Q: What surface of leucine-responsive regulatory protein does this 74-residue minibinder cover?

Target: MDRQAVPGLDEFDLKILAILQRDNTTPQREIGEAISLSAPAVQRRIKRMEEGGVISANVAVIDPEKVGRPITVIVEIAVESERVDLLDAAKASFAAAPEVQQCYYVTGEADFVLVVTVASMAEYEALTRRLFFANPNIRRFRTLVAMDRVKAELTVPVG

Starting binder: GFYSMKVNVKISPGGDVKLVIEYDRVETKDDSAKEVRKLLKELRKSKNPEIQFLVEFIESELEAFLEYNEKQAQ

Modelled complex:
């Protein structure tokens, strides 16, 4: 399927999104010059995409190392039981943990994959006690230390 | 129940180090900490700062593991 089958977004919307994902501070006039739209036209499209939830957030992106959180860990989790109530409880506990940057319920041998960012090994140890050891439905968890954050962006290819 | 702890360390030809720490639930307490301690003893000999960083990580995880299994034995 091509790009024109995406409902509610046209080629200009996608070009605006591409620019904003590279630099969200780009003035609307500069965006308009780049894509041959007036600044008011760019403004209306951005507003519509924000109100419609296409642009889900406007936030600063922070380098974890520069704010004292240099350790990134990948955690693979396998559960004992796939009962819906136990899975929902695990999802809620992982989603609520501020150290957990990403949590995915996945297909495969693991049931969850977590991306964790912590300030110290002691902080990770405390998290494993709180989230993993304390949960009797966790059969296995594997800790993989990220030796290099080669790419940790949330940008999406558009257009 | 108890956990069993496994630590796998690989050193690539280029000197990069890969670490996986795995915990599995088991019905009876085992002697897996012994193998982890043997590995730590060998790794502590290394002058590689990356390996020394991983040693500290393994030591921290071993402490949590031992504390958990000790509580389960009581």
């Amino acid at each position: 399927m091509d790009r024109q089958a995406v409902p509610g977004l046209d080629e200009f919307d996608l070009k605006i999104l591409a620019i904003l994902q590279r630099d969200n501070t780009t003035p609307q006039r500069e965006i308009g010059e780049a894509i041959s739209l007036s600044a008011p036209a760019v403004q209306r499209r951005i507003k519509r995409m924000e109100e419609g939830g296409v642009i889900s957030a406007n936030v600063a992106v922070i380098d974890p190392e520069k704010v004292g959180r240099p350790i990134t860990v990948i955690v693979e989790i396998a559960v004992e039981s796939e009962r819906v109530d136990l899975l929902d409880a695990a999802k809620a506990s992982f989603a609520a943990a501020p150290e957990v940057q990403q949590c995915y319920y996945v297909t495969g041998e693991a049931d969850f994959v977590l991306v964790v960012t912590v300030a110290s090994m002691a902080e990770y140890e405390a998290l494993t006690r709180r989230l993993f050891f304390a949960n009797p439905n966790i059969r296995r968890f594997r800790t993989l230390v990220a030796m290099d954050r080669v790419k940790a962006e949330l940008t999406v290819p558009v257009g | 129940g108890f956990y069993s702890m496994k630590v796998n360390v690989k050193i690539s030809p280029g000197g990069d180090v890969k670490l996986v720490i795995e915990y599995d639930r088991v019905e009876t307490k085992d002697d897996s900490a012994k193998e982890v301690r043997k590995l730590l003893k060998e790794l502590r000999k290394s002058k590689n700062p990356e390996i020394q960083f991983l040693v500290e990580f393994i030591e921290s995880e071993l402490e949590a593991f031992l504390e958990y299994n000790e509580k389960q034995a009581q």

A: It covers a strand edge and the neighbouring helical face. The binder's second strand pairs with the target's arginine-rich stretch from Arg139 to Thr143, while its second helix lies across target Met121, Tyr124, Glu125, Arg129 and Phe133. All structures and outcomes here are computed, with no experimental measurement behind them.

Q: Do D24G and S60A together hurt predicted binding?

A: Yes, it suffers. Binder Asp24 loses its salt bridge to target Arg140, and glycine may also loosen the strand. Helix position 60 makes little contact either way, so D24G is the likelier cause.

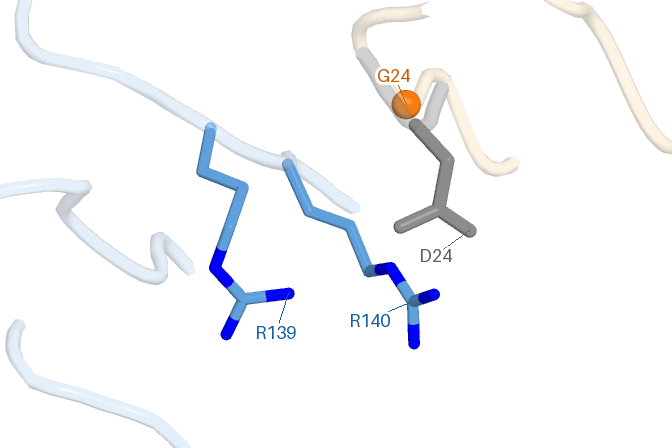
D24G near target Arg139 and Arg140, with the old side chain gray, the new one orange and target residues blue. In every panel, a dashed line is a polar contact in that particular model; the text goes by what most predictions agree on, which may be fewer bonds.

Q: How does predicted affinity change with D24E alone?

A: It holds steady. The longer glutamate still rests against target Arg140 but bridges to Arg139, apparently an even trade. The starting sequence remains the working design.

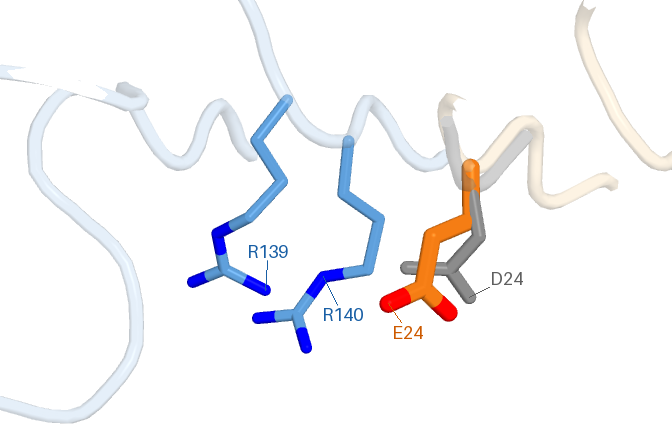
D24E beside target Arg139 and Arg140.

Q: Consider E22D, E61Q and E67D. Do they raise, lower or preserve modelled binding?

A: They raise it, and this becomes the working design. On the binder strand, Asp22 keeps the salt bridge to target Arg142 but releases Arg140. On the helix, Gln61 still meets target Tyr124, and Asp67 adds packing to its bridge with target Arg129. Binder Val20 and Ala64 gain contacts too. Shorter acids may fit more snugly, though no substitution is isolated.

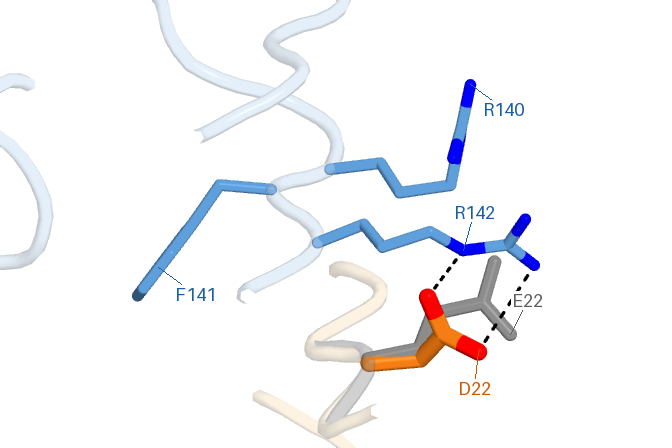
E22D with target Arg140, Phe141 and Arg142.

Q: Do I21V, F53V and A64E push expected affinity up or down?

A: Far down. Binder Val53 cannot reach target Ile71 and Met121 as phenylalanine does. Binder Glu64 bridges to target Arg129 but sits near the like charge of Glu125, while Val21 keeps the backbone hydrogen bond to target Thr143. Lost hydrophobic packing and repulsion plausibly both contribute.

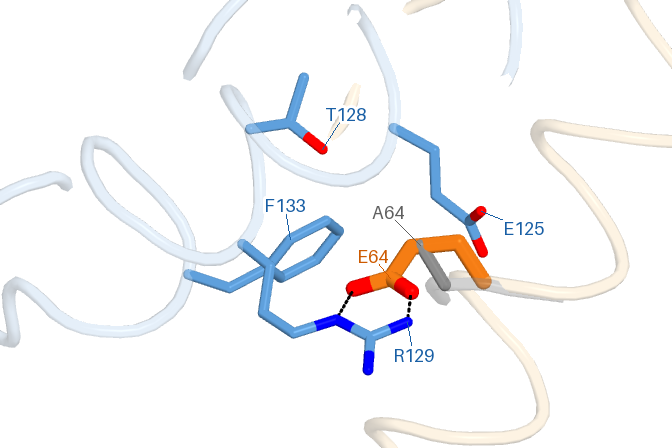
A64E among target Glu125, Thr128, Arg129 and Phe133.

Q: Gain, loss or no change from I21T with D24Q?

A: A predicted loss. Binder Gln24 only grazes target Arg140, which aspartate lies against, and binder Val20 loses target Leu144. Position 21 keeps its backbone bond, so any cost of threonine is unclear.

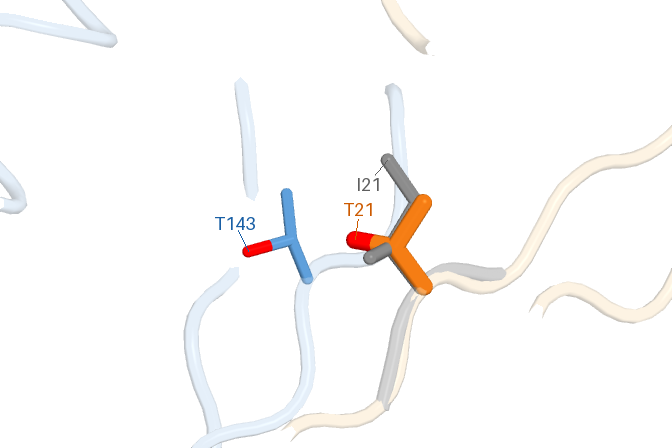
I21T opposite target Thr143.

Q: Before I order V17M with I21Q, is binding expected to suffer?

A: Yes, in the model. Binder position 17 loses a marginal contact with target Met147, and binder Tyr23 leaves target Phe133. Yet the backbone bond at 21 persists and binder Gln61 gains a hydrogen bond, so the contacts explain this only partly.

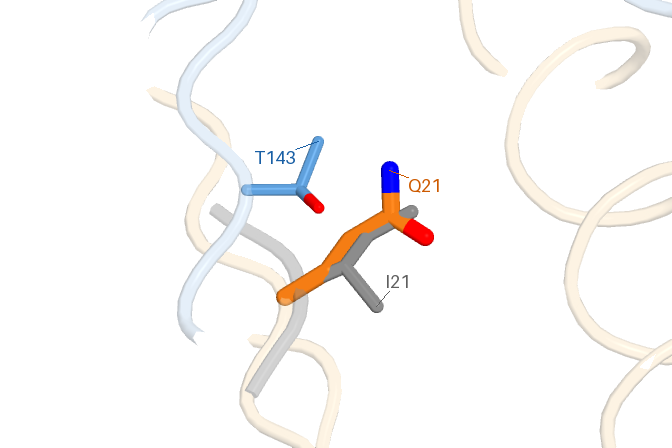
I21Q opposite target Thr143.

Q: Describe the change in predicted affinity from E63H.

A: It rises, and His63 joins the working design. Glutamate at this helix position sits near target Glu125, acid against acid. Histidine instead hydrogen-bonds to target Glu125 and Arg129, probably turning repulsion into attraction. Binder Ser60 also gains a bond to the backbone of target Met121.

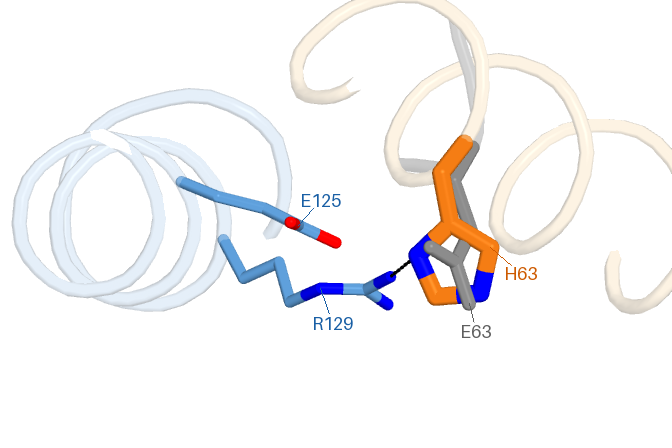
E63H with target Glu125 and Arg129.

Q: Do I21E, D22W and D24E raise, lower or preserve computed binding?

A: They lower it greatly. Binder Trp22 lies against target Arg140 and Arg142 but forfeits the salt bridge. Binder Glu21 keeps the backbone bond while placing charge at a hydrophobic position. Since D24E alone is neutral in the starting design, the other two are likelier culprits.

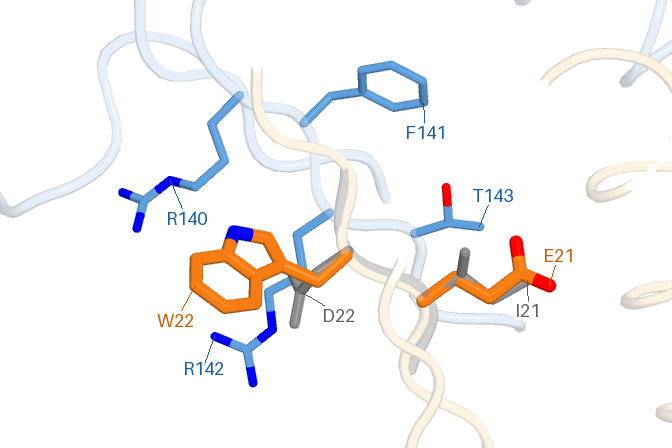
D22W and I21E along target Arg140 to Thr143.

Q: Which way do F57Y and Y68I move predicted affinity?

A: Sharply down. Binder Phe57 nestles among target Val73, Met121, Tyr124, Thr143 and Val145; tyrosine retains only Met121 and Val145, perhaps because its hydroxyl suits this mostly nonpolar pocket poorly. Binder Ile68 still reaches target Phe133, but its missing ring could also matter.

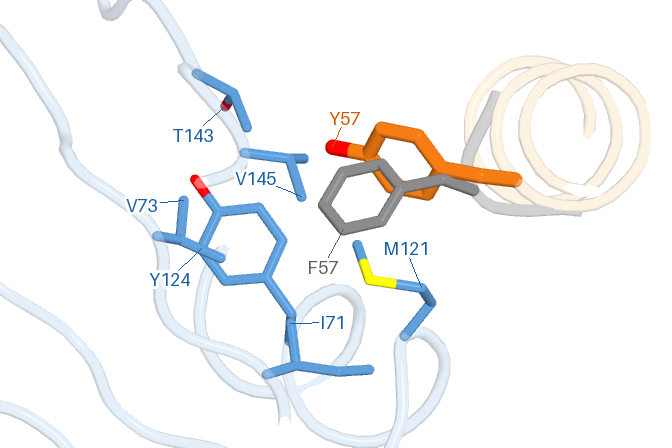
F57Y among target Ile71, Val73, Met121, Tyr124, Thr143 and Val145.

Q: Gain, loss or no change from V20A and Y23N?

A: A computed gain, and both are carried forward. Binder Ala20 largely withdraws from target Arg142 and Leu144. Binder Asn23 gives up target Phe133 but keeps its packing and backbone bond with Phe141. Meanwhile, binder Asp22 gains a bridge to target Arg140. Smaller side chains may let the strand settle better, though the contacts offer no clear explanation.

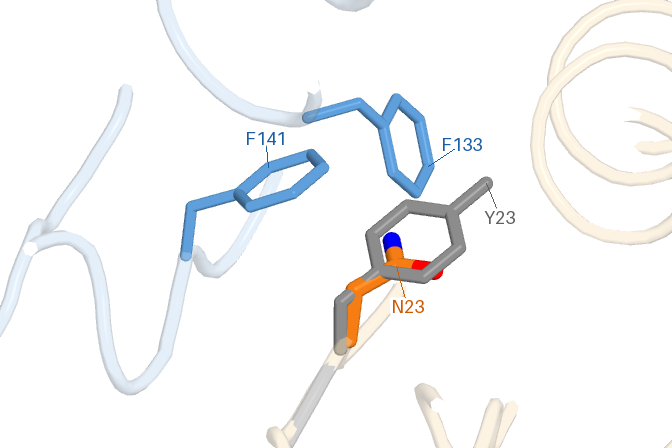
Y23N near target Phe133 and Phe141.

Q: Does Y68L hurt modelled binding?

A: Yes, badly. Leucine still touches target Phe133 from the end of the helix, but binder Tyr3 shifts away from target Ile138 and Phe141. This lone substitution suggests that tyrosine supports the surrounding aromatic cluster in a way leucine cannot.

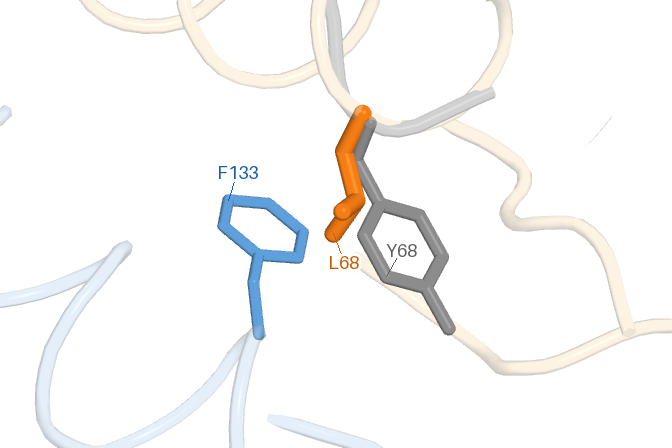
Y68L beside target Phe133.

Q: What happens to predicted affinity with I21A, Q61A and F65I?

A: It falls. Binder Ala61 loses target Tyr124, and binder Phe57 slips off target Val73. The backbone bond at 21 survives and binder Ile65 gains packing against target Phe133, apparently without compensating.

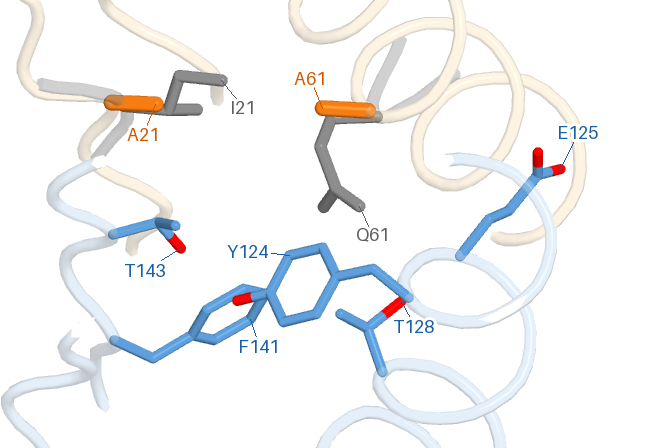
I21A and Q61A with target Tyr124, Glu125, Thr128, Phe141 and Thr143.

Q: Consider D22T with E56K. Is expected binding raised, lowered or preserved?

A: Preserved in the prediction, and neither is kept. Binder Thr22 touches target Arg140 but loses both salt bridges, while position 56 contacts target Met121 with either charge. The bridges may be dispensable, or lysine may offset their loss.

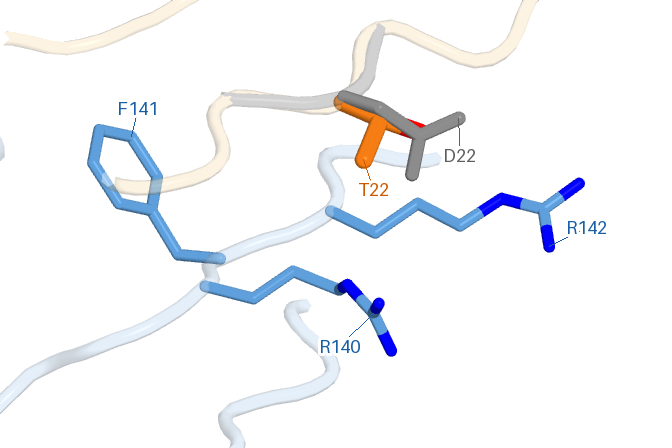
D22T with target Arg140, Phe141 and Arg142.

Q: Do L19K and D22N send modelled affinity up or down?

A: Steeply down. Binder Asn22 touches target Arg142 without either bridge, Lys19 stays peripheral, and Phe57 loses target Val73. Because the previous variant tolerates losing those bridges, replacing a hydrophobic strand residue with lysine may be the greater problem.

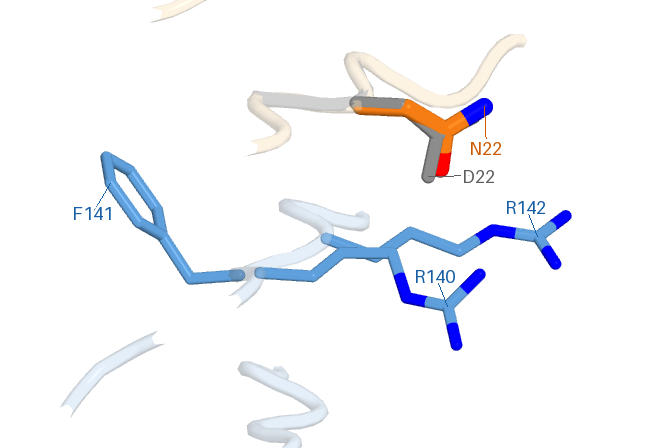
D22N with target Arg140, Phe141 and Arg142.

Q: Gain, loss or no change from I21T, H63Y and F65V?

A: A large predicted loss. None of the three holds a stable target contact. The backbone bond to target Thr143 disappears, as do histidine's bonds to target Glu125 and Arg129, suggesting that the whole binder shifts.

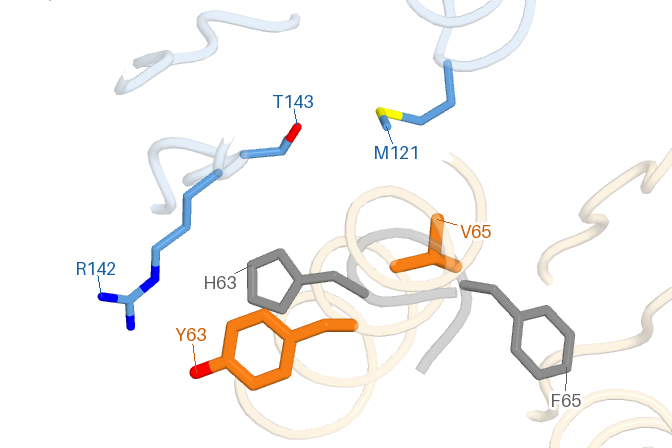
H63Y and F65V, with the old binder overlaid on the new pose and target Met121, Arg142 and Thr143 drawn.

Q: Would Y3F with F53W harm predicted binding?

A: No, it helps, and both enter the working design. On the binder's first strand, Phe3 keeps target Phe133 and Phe141 while losing the hydrogen bond to Ile138. Binder Trp53 meets target Ile71, Met121 and Val145 just as phenylalanine does. Its larger ring may cover them better, but either substitution could be responsible.

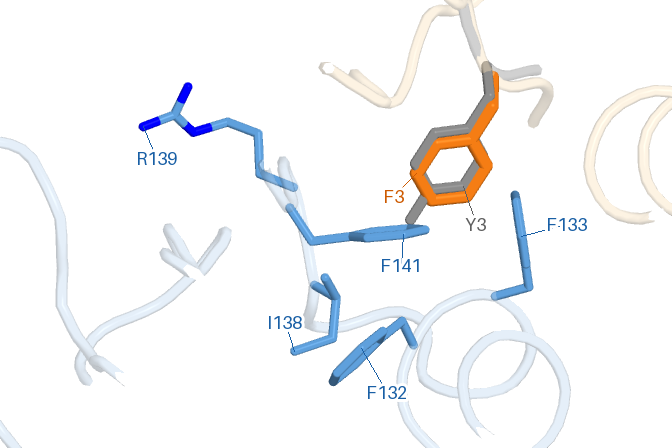
Y3F among target Phe132, Phe133, Ile138, Arg139 and Phe141.

Q: How does computed affinity respond to N23A, D24I and Q61G?

A: It drops. Binder Ala23 retains target Phe141, but Ile24 cannot form a salt bridge to target Arg140. Binder Gly61 loses target Tyr124 and may also weaken its own helix.

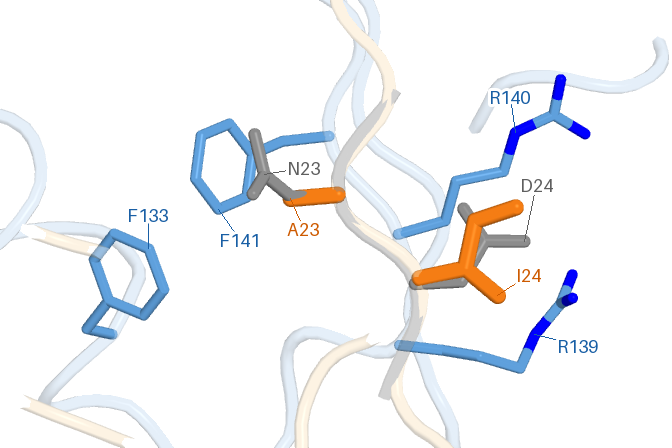
N23A and D24I near target Phe133, Arg139, Arg140 and Phe141.

Q: Which design comes out best overall?

A: The one carrying Y3F, V20A, E22D, Y23N, F53W, E61Q, E63H and E67D. It is predicted to be far better than the start, with a confidently modelled interface.

Final binder: GFFSMKVNVKISPGGDVKLAIDNDRVETKDDSAKEVRKLLKELRKSKNPEIQWLVEFIESQLHAFLDYNEKQAQ

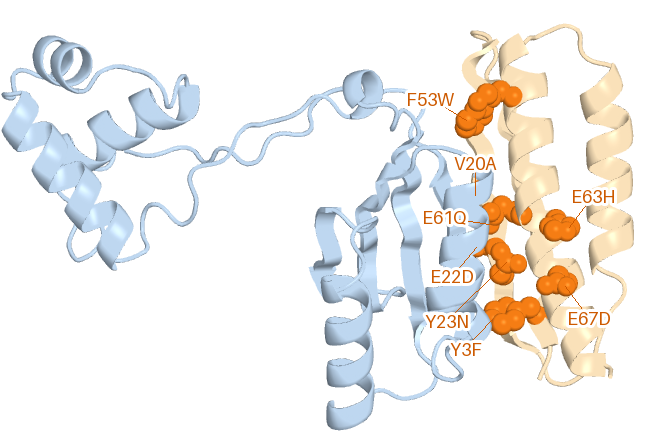
The final complex, with the target pale blue, the binder pale orange and side chains that differ from the start as orange spheres.

Q: What does this target want from a binder?

A: The predictions favor a strand whose positions 21, 23 and 25 pair with the backbone of target Thr143, Phe141 and Arg139. Acids at binder 22 and 24 suit the target's arginines, though the charge at 22 is not always needed, and smaller residues work at 20 and 23.

They also favor aromatics on the hydrophobic patches: binder Trp53 and Phe57 around target Met121 and Val145, and binder Phe3 and Tyr68 against target Phe133. Between these, binder Gln61 meets target Tyr124, while His63 and Asp67 complement target Glu125 and Arg129.

They disfavor acids facing target Glu125 and aliphatic replacements for binder Tyr68. Variants that replace binder Ile21, Leu19 or Phe57, shrink 53 or 61, or remove the acid at 24 also fare worse, though always alongside other substitutions, so those cautions are less certain.